# Shaping a minibinder for an Lsr2-like protein

The target was an Lsr2-like DNA bridging protein, possibly a single domain of it. Its binding site spanned a stretch of β-sheet and the helix and tail at its C-terminus.

Target sequence: MADKLWEVSGTFVRNGAKREFNNVYSGKNADAAKSAAMKDYNTHVRAGYEKKVSYGKLSITKVEEWTKERARAFAKSKGF

Starting binder, 91 residues long: MITIKEFYDKYPDEVIKLMGIIVNVEKALDPWKEKGEPFFLERNDGGMKAKVSYDKKTGKFNIKVKANLSEEEKELAKKMILEAIEKRLKQ

Folding the sequences together gives this model.
Amino acid sequence: MADKLWEVSGTFVRNGAKREFNNVYSGKNADAAKSAAMKDYNTHVRAGYEKKVSYGKLSITKVEEWTKERARAFAKSKGF
Amino acid sequence: MITIKEFYDKYPDEVIKLMGIIVNVEKALDPWKEKGEPFFLERNDGGMKAKVSYDKKTGKFNIKVKANLSEEEKELAKKMILEAIEKRLKQ
Repeated sequence: MADKLWEVSGTFVRNGAKREFNNVYSGKNADAAKSAAMKDYNTHVRAGYEKKVSYGKLSITKVEEWTKERARAFAKSKGF
Repeated sequence: MITIKEFYDKYPDEVIKLMGIIVNVEKALDPWKEKGEPFFLERNDGGMKAKVSYDKKTGKFNIKVKANLSEEEKELAKKMILEAIEKRLKQ
């Protein structure tokens, strides 16, 4: 079964402030994409851009297929 | 350098991945820009990886792209990311 692309949306806390997380991952299904997002996020938290920046846990709120149609609509909205 | 249209026609799957990266870049910019905080973003989208950071000393974004693309095509991807950042910051 060929992998699909998935938009993973969620929230996290950075230095006490709530931030939005959005990114696209390859995966066989939504659960695989969720796992990829968690791994990517945890790597970022451990790497820390600034040594004193505090990162909370990523809370995933939505996983949707990132289709060609959605990508094209997004590109058009940005003037690409 | 190739045009955005040529890039779309030649590599539609890579453009789809790039649009996903740009979604995340834009979402990461709003709260960080408003508070003057350092910005750093690293994403891996099924064979395309982008690393975006803001250098406060120069006032410029540093963008790195790793992908199965030519150097020219990678430069276009970087320019598209930067253009999206600049458009967002003008709002």

Every structure and effect described here came from a computer prediction of the interface, not from a measurement. In each round, one or two swaps were made in the baseline, the best binder up to that point.

## Around the target's C-terminus

The binder's second helix lay along the site, while its first and third helices met target Phe80.

Round 1 paired M19W with D45K, and computed binding went down. Binder Met19, on the second helix, had nestled among target Ala71, Phe74, Ala75 and Phe80, and binder Asp45, on the first strand, had touched target Val24. The variant could not be placed reliably. Tryptophan may have been too bulky, but neither swap was tested alone.

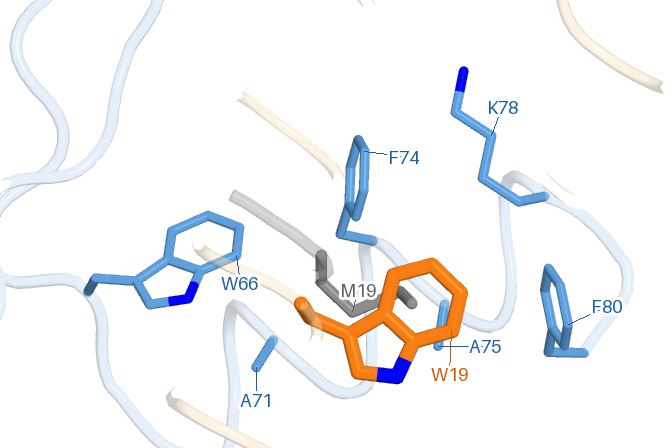
M19W near target Ala71, Phe74, Ala75 and Phe80, with the old side chain gray, the new one orange and target residues blue. Throughout, dashed lines are the polar contacts of just the one model drawn; a bond that most other predictions lack is treated as absent in the text.

In round 2, I4V in the first helix left predicted affinity about the same. Valine, though a carbon smaller, still rested against target Phe80. Ties, like losses, left the baseline in place.

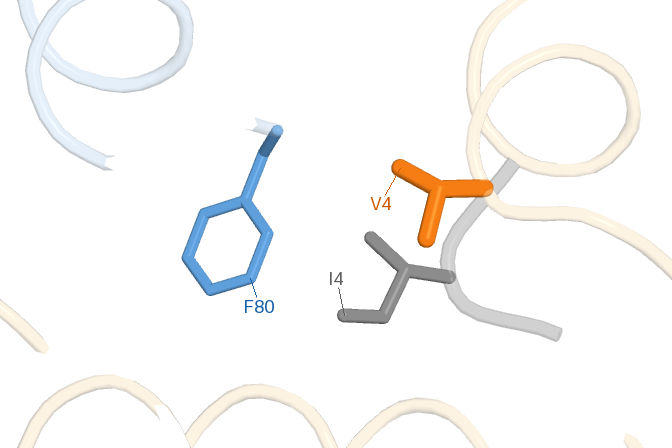
I4V beside target Phe80.

## The binder's loop and first strand

E37L, in round 3, came out level in the prediction. This loop position gave up a salt bridge to target Arg14 and leaned on target Glu50 instead, suggesting that the charge pair was dispensable.

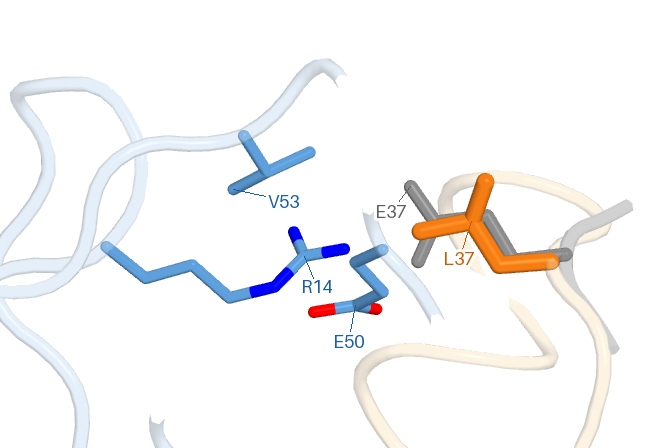
E37L with target Arg14, Glu50 and Val53, the old binder overlaid on the new pose.

Round 4 tried R43K on the first strand, and computed binding held steady. Arginine's salt bridge to target Asp40 gave way to hydrogen bonds from lysine to target Asn23 and the backbone of target Val24, apparently an even trade.

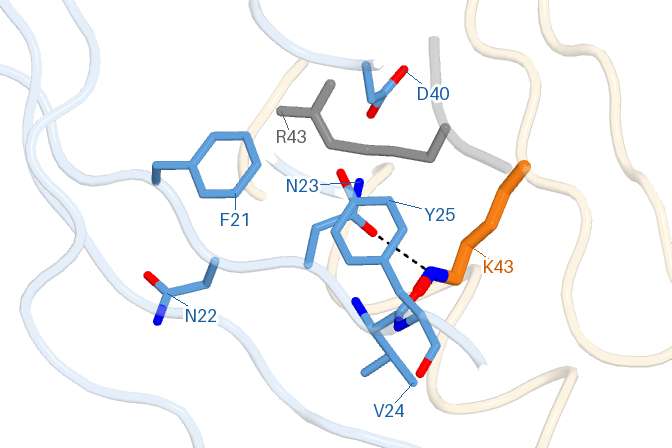
R43K near target Asn23, Val24 and Asp40.

## The middle of the second helix

With I22Y in round 5, predicted affinity decreased. Binder Ile22 had lain against the ring of target Phe74, and the tyrosine variant had no dependable pose. Its larger, hydroxyl-tipped side chain may have fitted that nonpolar surface poorly.

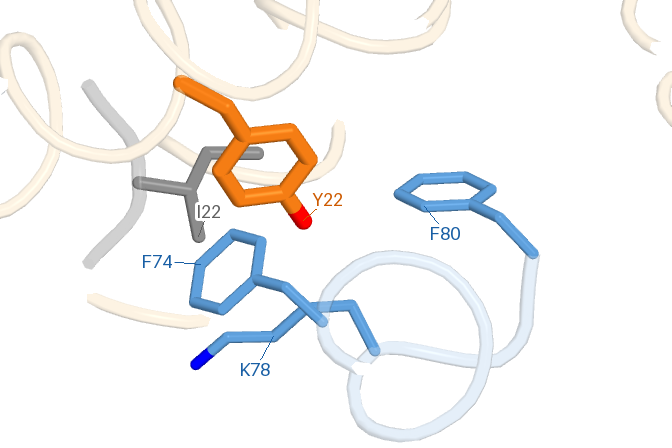
I22Y beside target Phe74, Lys78 and Phe80.

Round 6 combined V23N and N24L, with little change in computed binding. Binder Asn23 kept valine's contacts with target Trp66 and Phe74 and added a hydrogen bond to target Glu7. Binder Leu24 stayed against target Asn22 and Asn23 but lost the hydrogen bond to the former's backbone. Gains and losses may have cancelled.

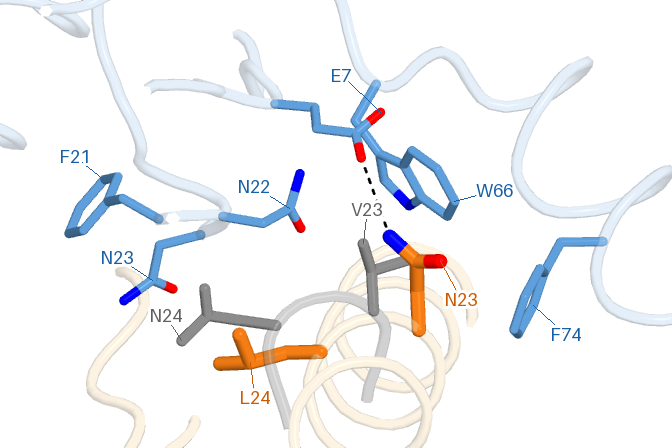
V23N and N24L among target Glu7, Asn22, Asn23, Trp66 and Phe74.

I22Q came out behind in the prediction in round 7. Where isoleucine had met target Phe74, glutamine gave no trustworthy arrangement. Together with the tyrosine result, this suggested a preference for a compact, nonpolar side chain.

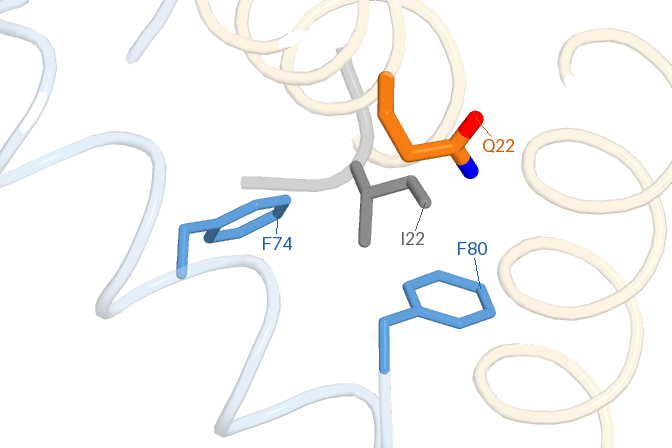
I22Q next to target Phe74 and Phe80.

## The rim of the interface

Round 8 brought W32K and R43N, and predicted affinity hardly moved. Neither residue at binder position 32, on the second helix, held a steady target contact. Binder Asn43 lost the salt bridge to target Asp40 and only grazed target Asn23 and Val24, another sign that this bridge mattered little.

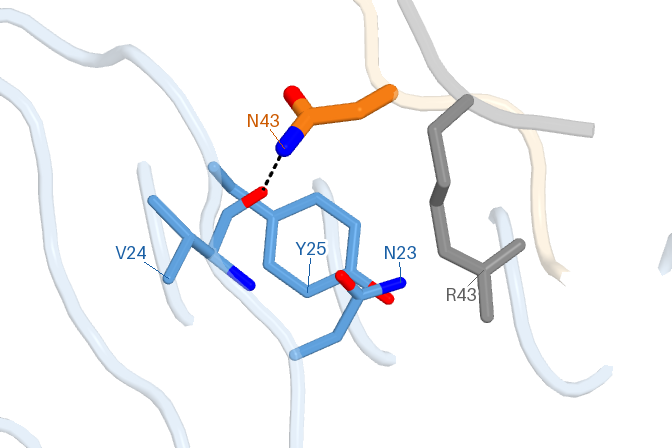
R43N near target Asn23, Val24 and Tyr25, the old binder overlaid on the new pose.

F40S made no real difference to computed binding in round 9. On the first strand, binder Phe40 had merely brushed target Tyr49, so there was probably little to lose when serine made no lasting contact.

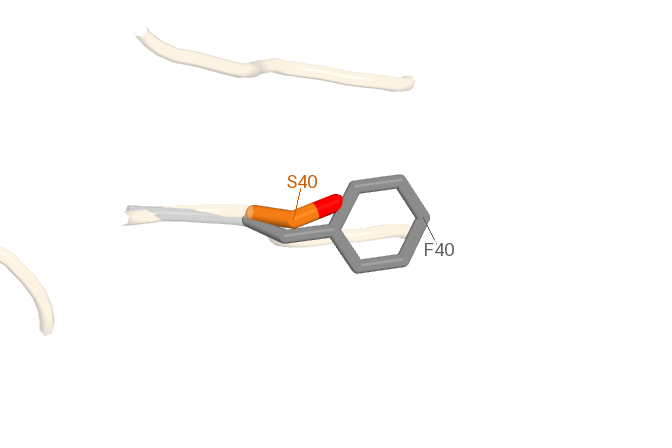
F40S, the old binder overlaid on the new pose, with no target residue near enough to draw.

In round 10, P38L and E83T tied with the baseline in the prediction. Binder loop position 38 remained at the fringe of target Glu50, and threonine on the third helix touched target Phe80 as glutamate had.

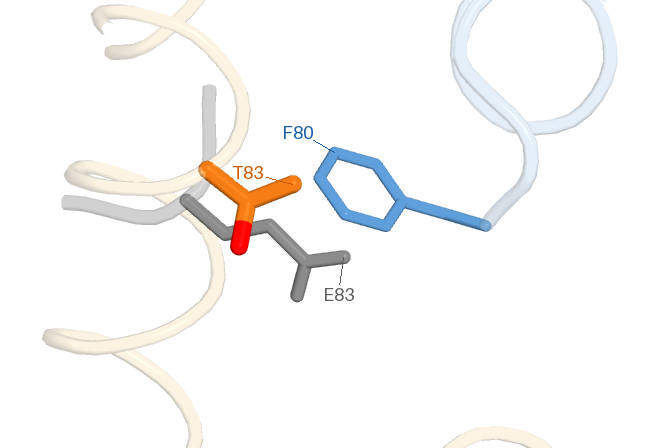
E83T beside target Phe80.

Round 11 tried P31H on the second helix, and predicted affinity increased. Proline had touched target Arg19, whereas histidine settled against target Phe12. Histidine offers an aromatic ring and restores the backbone NH that proline lacks, and either could have helped. This variant became the baseline.

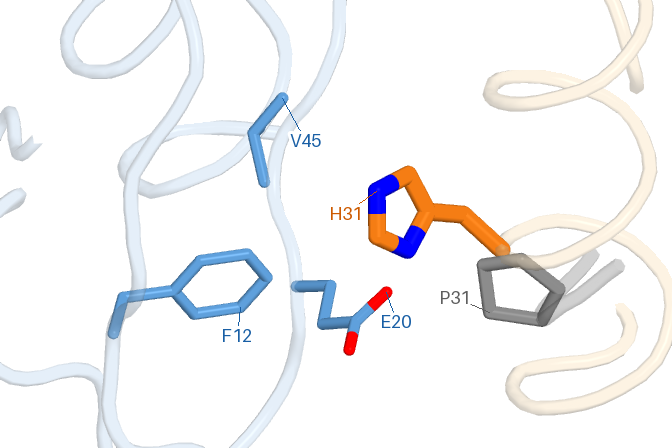
P31H with target Phe12, Glu20 and Val45, the old binder overlaid on the new pose.

## Facing the target's sheet and tail

N24Q, in round 12, sent computed binding down. In this baseline, binder Asn24 sat against target Asn23 and hydrogen-bonded to the backbone of target Val24. Glutamine only skimmed target Asn23, and binder His31 lost its contact with target Phe12. The extra carbon may have put the amide out of position.

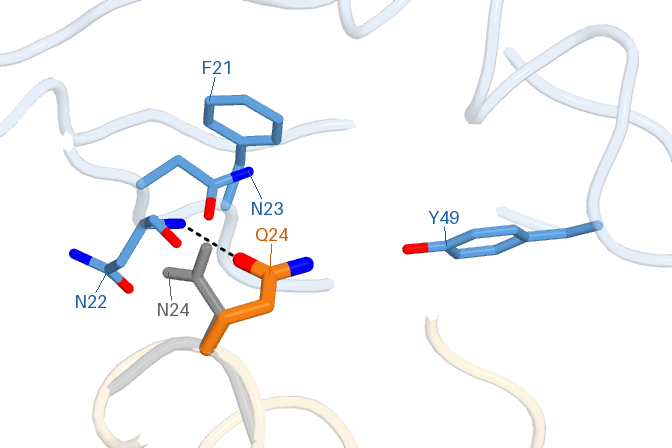
N24Q near target Phe21, Asn22 and Asn23, the old binder overlaid on the new pose.

With N24I in round 13, predicted affinity decreased sharply, and no reliable complex emerged. Isoleucine's side chain cannot make asparagine's hydrogen bond, but neither can leucine's, which was tolerated alongside V23N in the earlier baseline. Branching close to the backbone may have been an added problem.

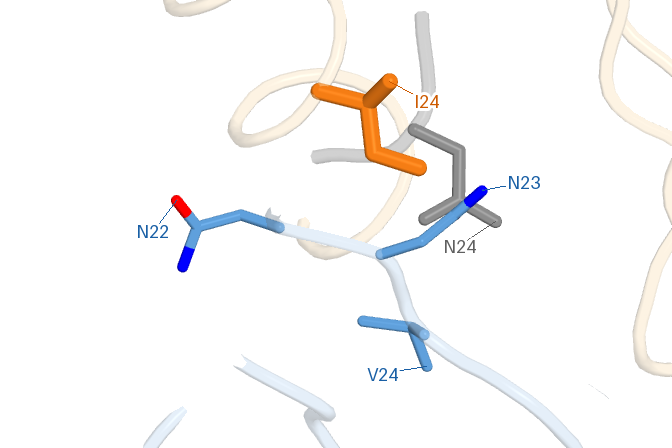
N24I beside target Asn22, Asn23 and Val24.

Round 14 joined G20W to E37Y and came out far behind in the prediction. Binder Gly20, on the second helix, had lightly touched target Val24 and Trp66, while binder Glu37 had rested on target Glu50. The new pose was too uncertain to read. Crowding by tryptophan was a plausible cause, though the two swaps were not separated.

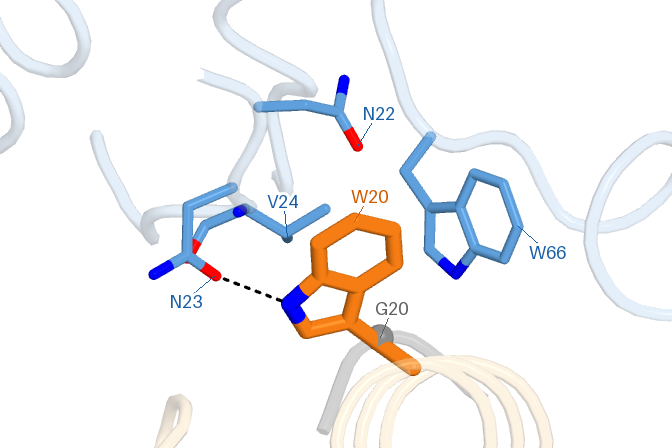
G20W among target Asn22, Asn23, Val24 and Trp66.

After A84Y on the third helix in round 15, computed binding went down steeply. Alanine had touched target Phe80, and tyrosine reached target Lys78 too. Elsewhere, however, binder Asn24 lost its hydrogen bond, and binder Glu26 and His31 lost their packing against target Lys78 and Phe12, respectively. The large ring may have levered the binder out of position.

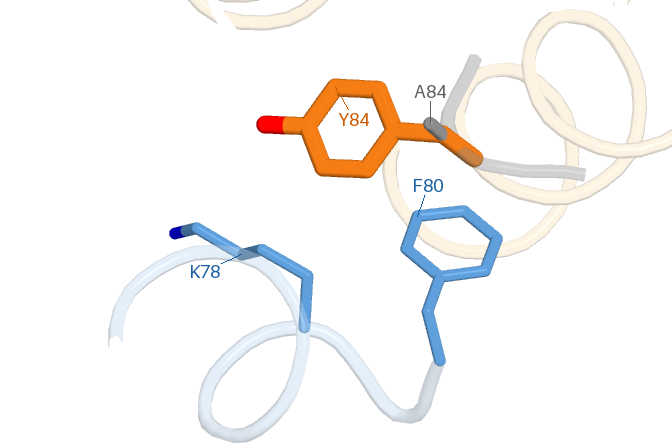
A84Y next to target Lys78 and Phe80.

## Along the second helix and into the strand

Round 16 tried K27F, and predicted affinity increased greatly. Lysine had lain against target Asn22, whereas phenylalanine tucked in among target Phe12, Phe21, Asn23 and Val45. That largely nonpolar patch probably suited an aromatic ring much better than a flexible, charged chain. The swap joined P31H in the baseline.

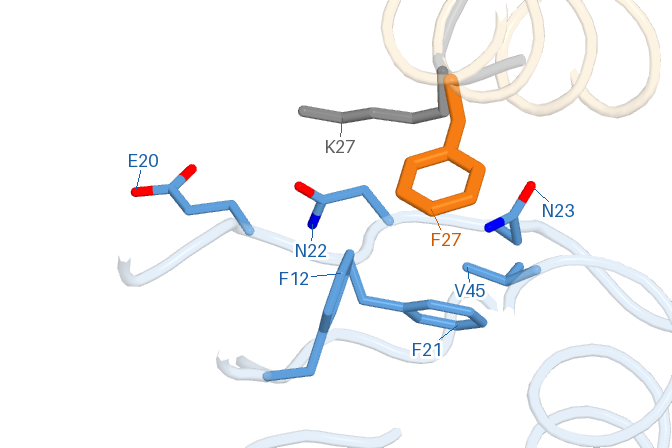
K27F with target Phe12, Phe21, Asn22, Asn23 and Val45.

K35T and D45I came out ahead in the prediction in round 17, and both were kept. Threonine, late in the second helix, touched target Glu50 as lysine had. Binder Asp45 had contacted target Leu5, and isoleucine met both that residue and target Val24, a natural nonpolar match. Binder Gly46 also gained a backbone hydrogen bond to target Ser26. Neither swap could be credited alone.

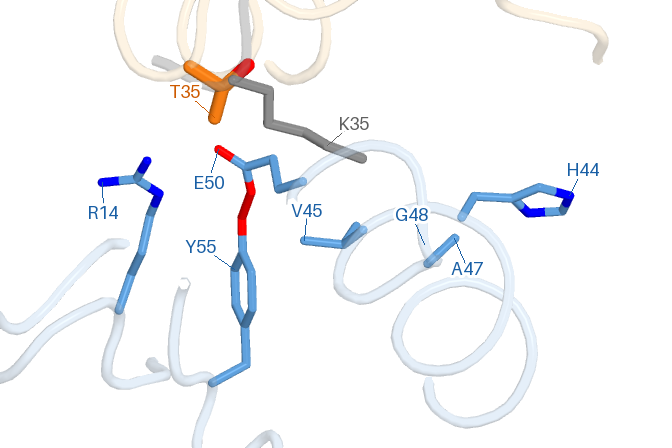
K35T near target Arg14, His44, Glu50 and Tyr55.

In round 18, E26Y left computed binding essentially unchanged and was not kept. Glutamate had formed a salt bridge with target Lys78, while tyrosine lay against both that lysine and target Phe74. The added packing may have offset the lost charge pair.

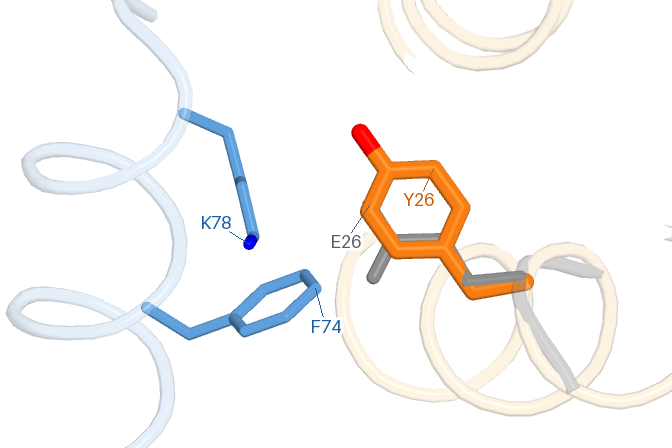
E26Y beside target Phe74 and Lys78.

## The whole interface

The best design carried K27F, P31H, K35T and D45I, and it came out far ahead of the start in the prediction, with a confidently modelled interface.

Final binder: MITIKEFYDKYPDEVIKLMGIIVNVEFALDHWKETGEPFFLERNIGGMKAKVSYDKKTGKFNIKVKANLSEEEKELAKKMILEAIEKRLKQ

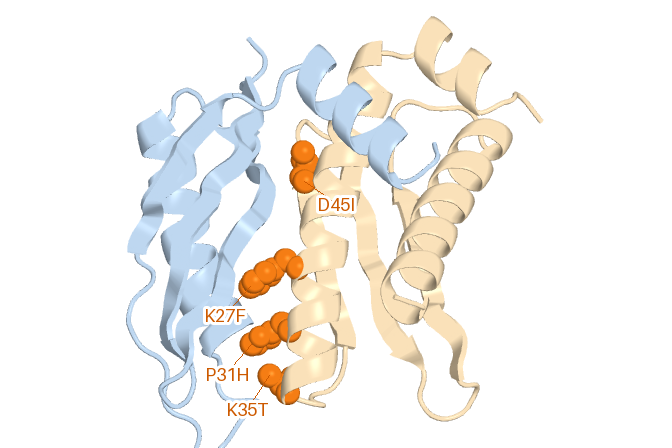
The final complex, with the target pale blue, the binder pale orange and side chains that differ from the start as orange spheres.

The predictions favored a binder whose second helix covered two nonpolar areas. At the target's C-terminus, binder Met19, Ile22 and Val23 gathered around target Phe74, with compact, nonpolar isoleucine preferred at 22. On the sheet, an aromatic ring at binder position 27 reached target Phe12, Phe21 and Val45. Histidine was favored over proline at 31, although its partner in the final model was target Tyr55. Binder Asn24 supplied a short amide to bond with the target's backbone, and binder Thr35 and nonpolar Ile45 were favored as a pair.

The salt bridges from binder positions 26, 37 and 43 appeared replaceable. What the predictions advised against was tyrosine or glutamine at 22, glutamine or isoleucine at 24, and a large ring in place of binder Ala84. Tryptophan at binder positions 19 and 20 also looked worth avoiding, though that evidence came only from paired swaps.